A solitary tryptophan marks one edge of the binding site on this target, a bacterial four helix bundle protein. It sits in a loop beside a helical surface of mixed nonpolar and charged side chains.

Target sequence: MKFSFENLEVYQRAIKFNLVIDDILKREGVTRTLADQLSRAAISIPLNIAEGNGRWHKGDKRQFFWIARGSAFECIPAIEILSLKNAISGQEKDSLRSDLEVIGRMLTKLAQAQDGRSQSLSRLNTQTKYP

Starting minibinder, 83 residues: MSRRLRREIEREVLRAKTLEEAARIIVKARFEHGADLAIMAFFVIAYARRKGLTSEEQSELLILFSGMIGEESERRHRRGRGV

Predicted starting complex, target first:
Amino acid sequence: MKFSFENLEVYQRAIKFNLVIDDILKREGVTRTLADQLSRAAISIPLNIAEGNGRWHKGDKRQFFWIARGSAFECIPAIEILSLKNAISGQEKDSLRSDLEVIGRMLTKLAQAQDGRSQSLSRLNTQTKYP
Amino acid sequence: MSRRLRREIEREVLRAKTLEEAARIIVKARFEHGADLAIMAFFVIAYARRKGLTSEEQSELLILFSGMIGEESERRHRRGRGV
Repeated sequence: MKFSFENLEVYQRAIKFNLVIDDILKREGVTRTLADQLSRAAISIPLNIAEGNGRWHKGDKRQFFWIARGSAFECIPAIEILSLKNAISGQEKDSLRSDLEVIGRMLTKLAQAQDGRSQSLSRLNTQTKYP
Repeated sequence: MSRRLRREIEREVLRAKTLEEAARIIVKARFEHGADLAIMAFFVIAYARRKGLTSEEQSELLILFSGMIGEESERRHRRGRGV
């Protein structure tokens, strides 16, 4: 059975990001502490998207999408450390950071869309030319 | 959630025989015992490590788990309106 949030592009991207991270964290030289830190942040992204998507009240939805965005940002320091320790290449680091930036922008748009249906769409049309 | 209860739930999660069983235990912790989503991520990591899950199996667990979270979240808010 497919749940409604499974069709959200940001959720699909968050799951794919976790798959990539899980493979990276199995490499030799990745400490357990760093792996656990990054895994917790990465796993939290799709969980907060799923919980927020199920909420009726728009304020609740917005909060969960902001929390998911915060979880995406929490991944960045661990990714930088992985690169500094040569567990990932500079190119892999840049790709992972790019994925998180896309996820973050999508979550920002989802959170902002919770400001009332018509008003949110109007603001998106006038202000969302890639700030 | 108390640390004692968290450890008891962790033991139950680690005894789960299938990904679906693990997911149900973790979701139950959320909605019956008040686990926050960070604690739930901890249970996912603990189970994956104990069972030696491949990245694909861990992804399957994450999908099952997030699905159950979303469904229960939607039901609780709709039911709250009707109850």

The structures and binding outcomes described here were all computed, with no measurements behind them.

The first mutant carried H77Q in binder helix 4, where the histidine lay against target R55 and hydrogen bonded to it. This binder was predicted to bind about as strongly as the parent sequence, meaning the best design so far, and H77 stayed. Glutamine kept the packing without the hydrogen bond, suggesting that the bond mattered little.

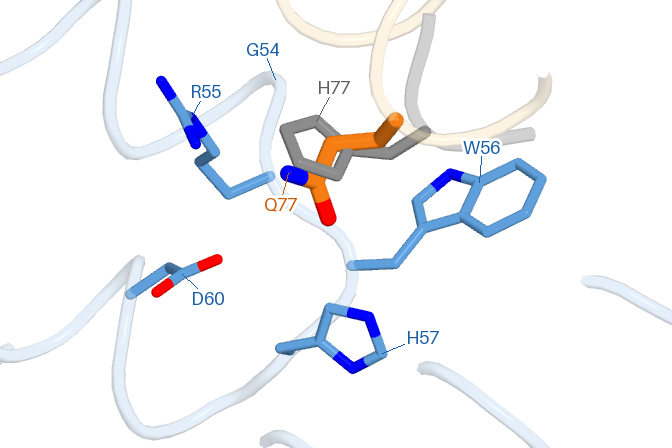
H77Q near target G54, R55, W56 and H57, with the old side chain gray, the new one orange and target residues blue. Throughout, dashed lines are the polar contacts of just the one model drawn; the text follows the consensus of the predictions, so the two can differ.

S73L replaced a helix 4 serine that touched target E51 and G54 and hydrogen bonded to R55 and the E51 backbone. The computed verdict was improved binding, and S73L was kept. Leucine rested on E51, G54 and R55, probably covering their nonpolar portions better. Elsewhere, binder E56 reached target L19, binder L62 reached I43, binder H77 shifted its packing to W56, and binder E74 lost hold of G54.

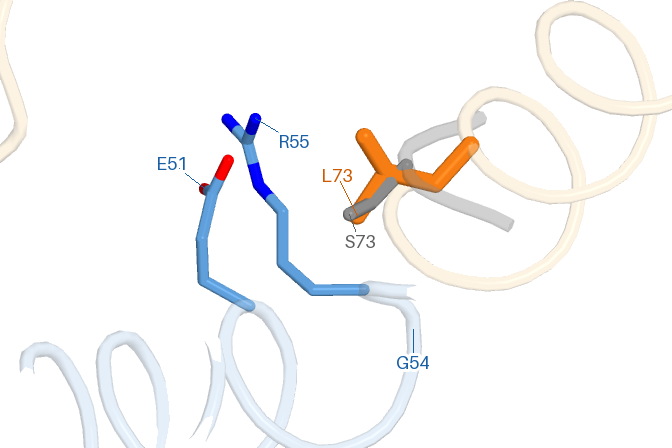
S73L beside target E51, G54 and R55.

S66L altered another helix 4 serine, which leaned on target Y11 and hydrogen bonded to it. In the predictions it appeared to compromise binding severely, so it was dropped. No reliable bound arrangement emerged, but the position may need a small polar side chain.

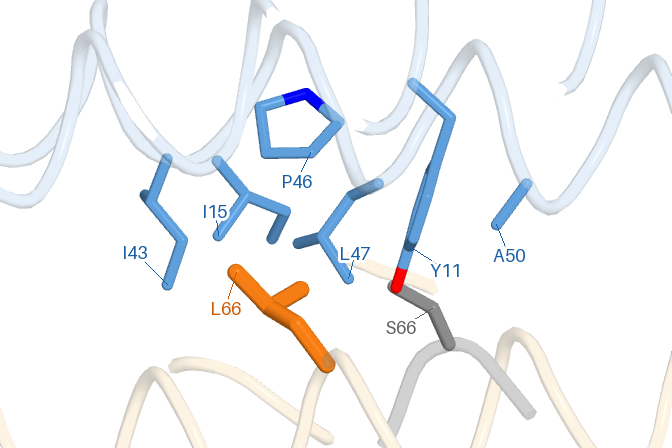
S66L among target Y11, I15, I43, P46, L47 and A50.

In helix 3, I45W changed an isoleucine nestled against target S39, R40 and I43. Had it been adopted, the target would have been held far more weakly, according to the calculation. The complex could not be modelled with confidence, plausibly because tryptophan was too bulky for the space.

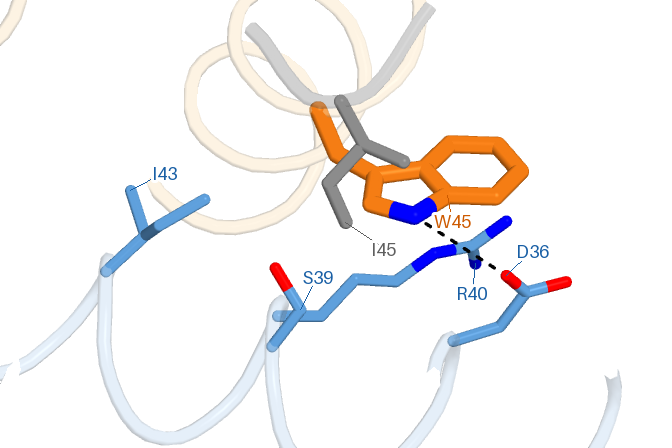
I45W facing target D36, S39, R40 and I43.

L37A shortened a helix 3 leucine that, in the parent sequence, touched target N48 and F64. With this mutant, binding was expected to increase greatly, and it became the parent sequence. Alanine contacted target S44 instead, so shedding bulk may have let the helix settle more comfortably onto the target.

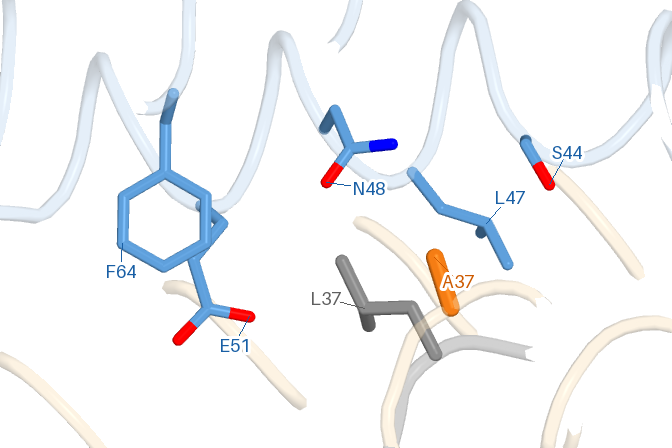
L37A with target S44, L47, N48, E51 and F64.

I45V trimmed the isoleucine lying on target S39, R40 and I43. This binder was predicted to match the parent sequence, which kept I45. Valine touched only S39, yet a branched nonpolar side chain of this size apparently sufficed.

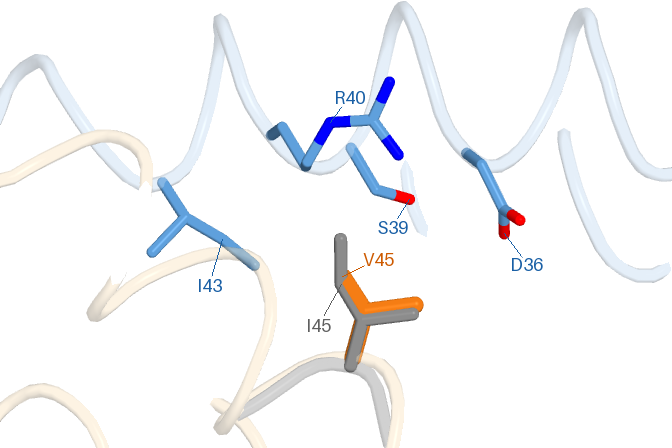
I45V opposite target D36, S39, R40 and I43.

H77W enlarged the histidine, which by then packed against target W56 and hydrogen bonded to it. The modelled verdict was worse binding, and the substitution was discarded. Tryptophan still met W56, without the hydrogen bond, and its larger ring perhaps fitted poorly beside the target loop.

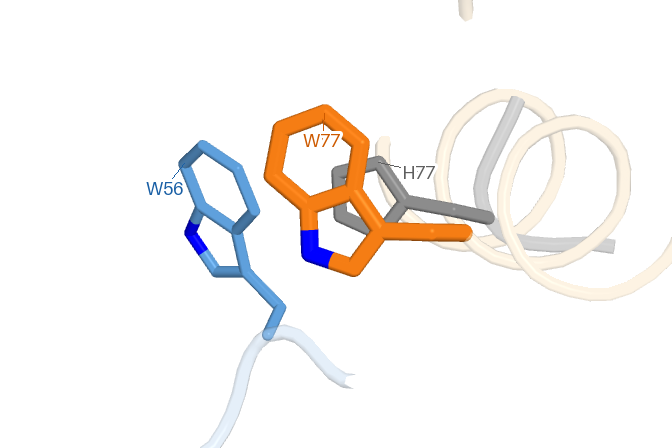
H77W next to target W56.

E71L removed the charge from a helix 4 glutamate resting on target F3. By computation it appeared to weaken binding, so E71 remained. Leucine found no lasting partner, and binder S66 lost contact with target F5. These small changes did not clearly explain the result, though an unburied leucine may have been unfavorable.

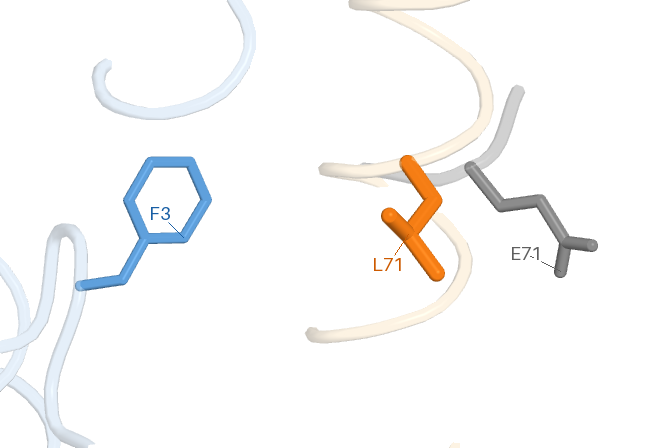
E71L near target F3.

I45S put a small polar residue where isoleucine met target S39, R40 and I43. Adopting it would have left the target much more loosely held in the model, so I45 stayed. Serine hydrogen bonded to S39 but gave up the packing. Together with valine and tryptophan, it suggested a need for moderate nonpolar bulk.

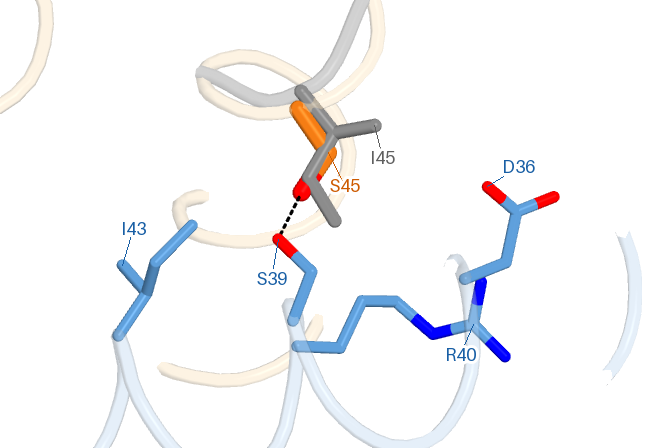
I45S alongside target D36, S39, R40 and I43.

F42D replaced a helix 3 phenylalanine that had no consistent contact with the target. Binding was expected to rise relative to the parent sequence, and F42D was carried forward. Aspartate lay against target R40 and formed a salt bridge with it, the likely source of the gain. Binder A38 also met R40, and binder L73 regained contact with target R55.

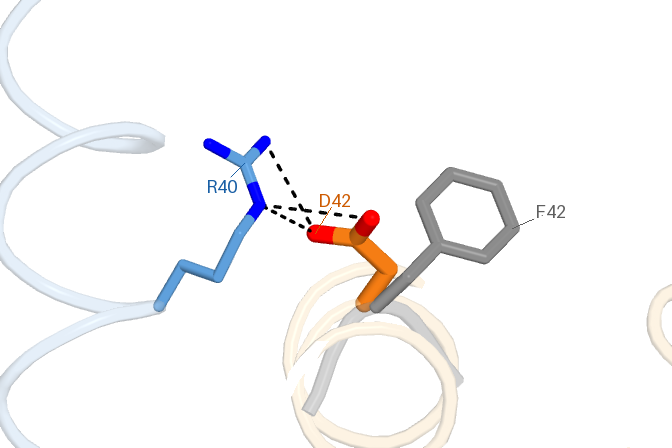
F42D beside target R40.

R81E reversed the charge of a binder loop residue with no stable target partner. This mutant was predicted to bind as well as the parent sequence and was not retained. Glutamate likewise stayed out of the interface, and binder H77 lost its hydrogen bond to target W56 at no apparent cost.

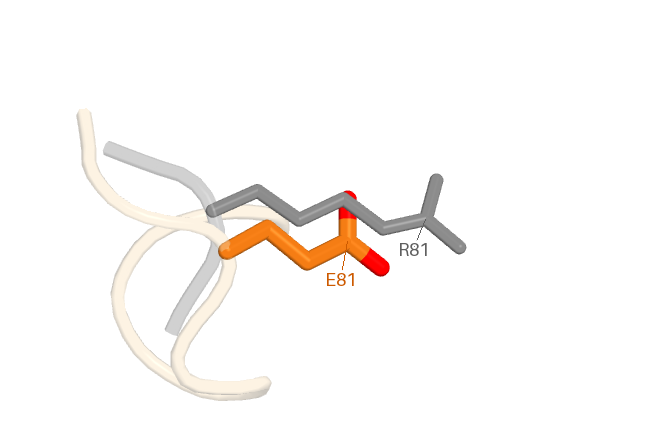
R81E, with no target residue near enough to be drawn.

F65M exchanged a helix 4 phenylalanine that sat against target L47. The predicted verdict was stronger binding, and F65M joined the parent sequence. Methionine also sat against L47, while the hydrogen bond from binder H77 to target W56 disappeared. The contacts did not explain the gain, although a flexible chain may have fitted better than a rigid ring.

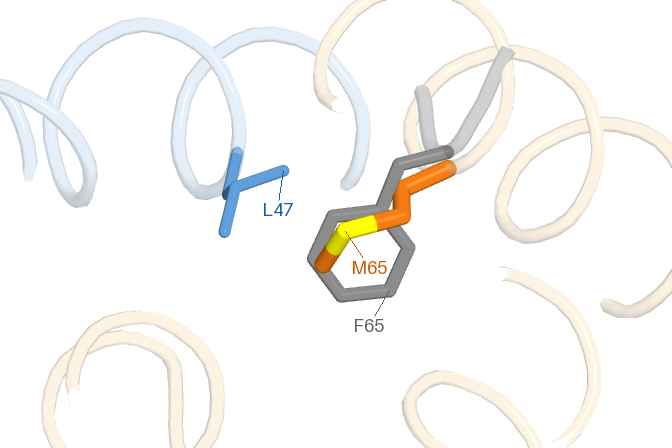
F65M next to target L47.

R49G removed a helix 3 arginine that formed a salt bridge with target D36 but also pressed against the positively charged target R32. Its computed effect appeared neutral, and R49 stayed. Glycine made no persistent contact, so the lost attraction and relieved repulsion may have cancelled. Binder S66 and E71 also parted from target F5 and F3, respectively.

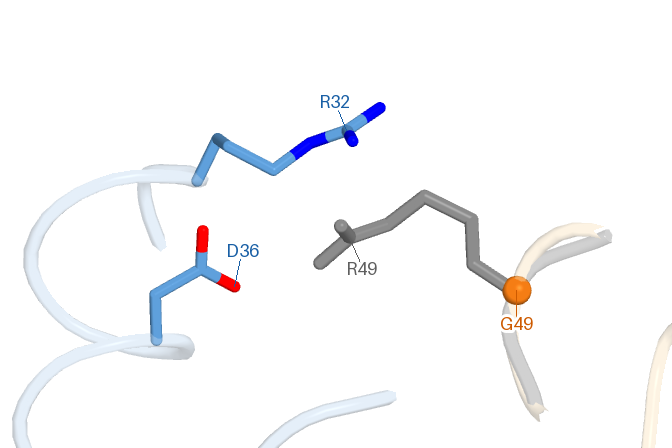
R49G with target R32 and D36.

A41L enlarged a helix 3 alanine tucked against target R40 and I43. Had it been kept, the predicted hold on the target would have been weaker. Leucine touched I43 and S44, and binder L62 gained target L47, but binder A37 left S44 while A38 and D42 lost their packing against R40. The added bulk probably propped the helix away.

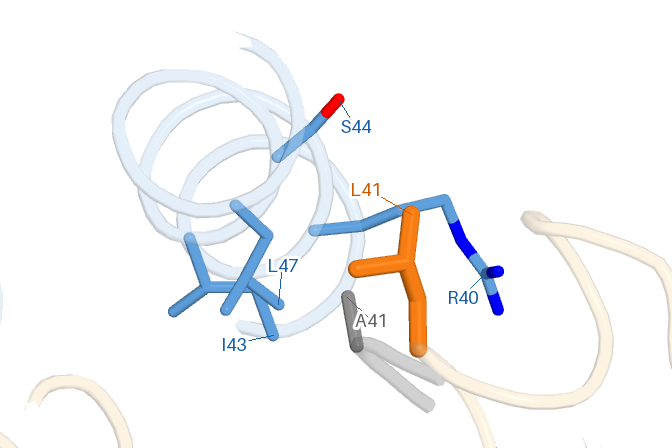
A41L among target R40, I43, S44 and L47.

I69V shortened a helix 4 isoleucine in contact with target E51. Binding was expected to stay level, and the parent sequence was unchanged. Valine still reached E51, so the extra carbon seemed dispensable.

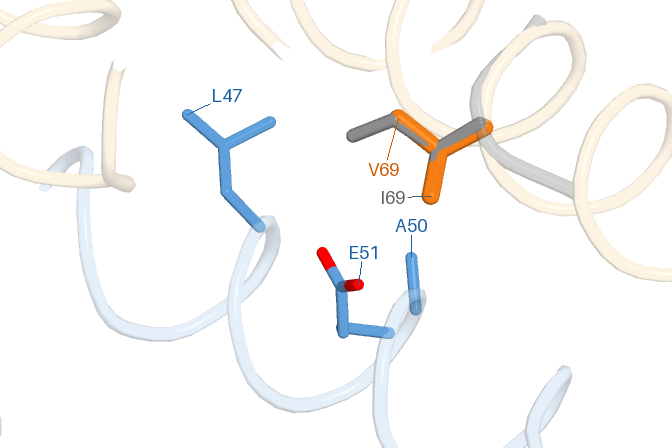
I69V near target L47, A50 and E51.

L53I changed a binder loop leucine whose backbone hydrogen bonded to target K26. This mutant was predicted to bind about as strongly as the parent sequence, and L53 remained. The bond survived, presumably because it did not involve the binder side chain. Binder S66 and E71 again lost target F5 and F3 without evident penalty.

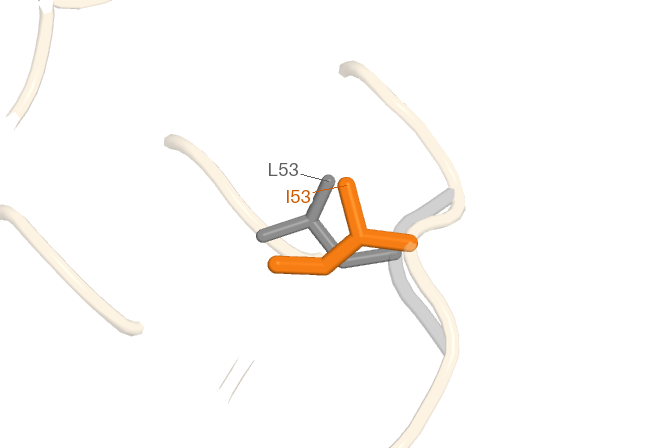
L53I, with no target residue within drawing range.

The best design overall combined L37A+F42D+F65M+S73L. It was predicted to bind far better than the start, with a confidently modelled interface.

Final sequence: MSRRLRREIEREVLRAKTLEEAARIIVKARFEHGADAAIMADFVIAYARRKGLTSEEQSELLILMSGMIGEELERRHRRGRGV

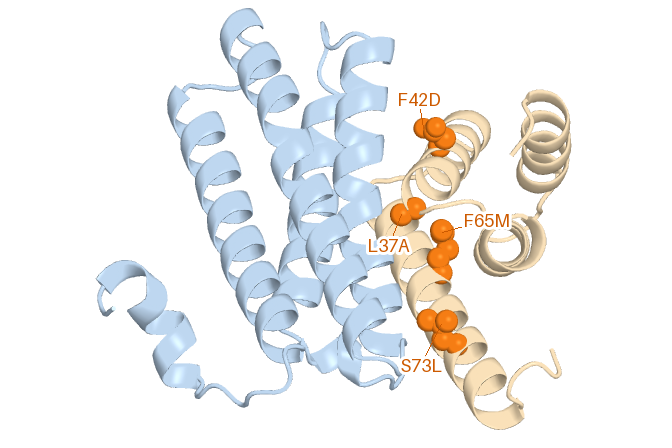
The final complex, with the target pale blue, the binder pale orange and side chains that differ from the start as orange spheres.

The predictions favored a binder whose helices 3 and 4 lay close against the surface around target I43 and L47. On helix 3, that meant small alanines at 37 and 41, an aspartate at 42 to pair with target R40, and isoleucine or valine at 45. On helix 4, it meant serine at 66 for target Y11, methionine at 65 against L47, and leucine at 73 across E51, G54 and R55. Binder positions 49, 53, 69 and 81 tolerated the substitutions tried, and 77 accepted glutamine. The choices to avoid, by these predictions, were leucine at 37, 41, 66 or 71, tryptophan at 45 or 77, and serine at 45.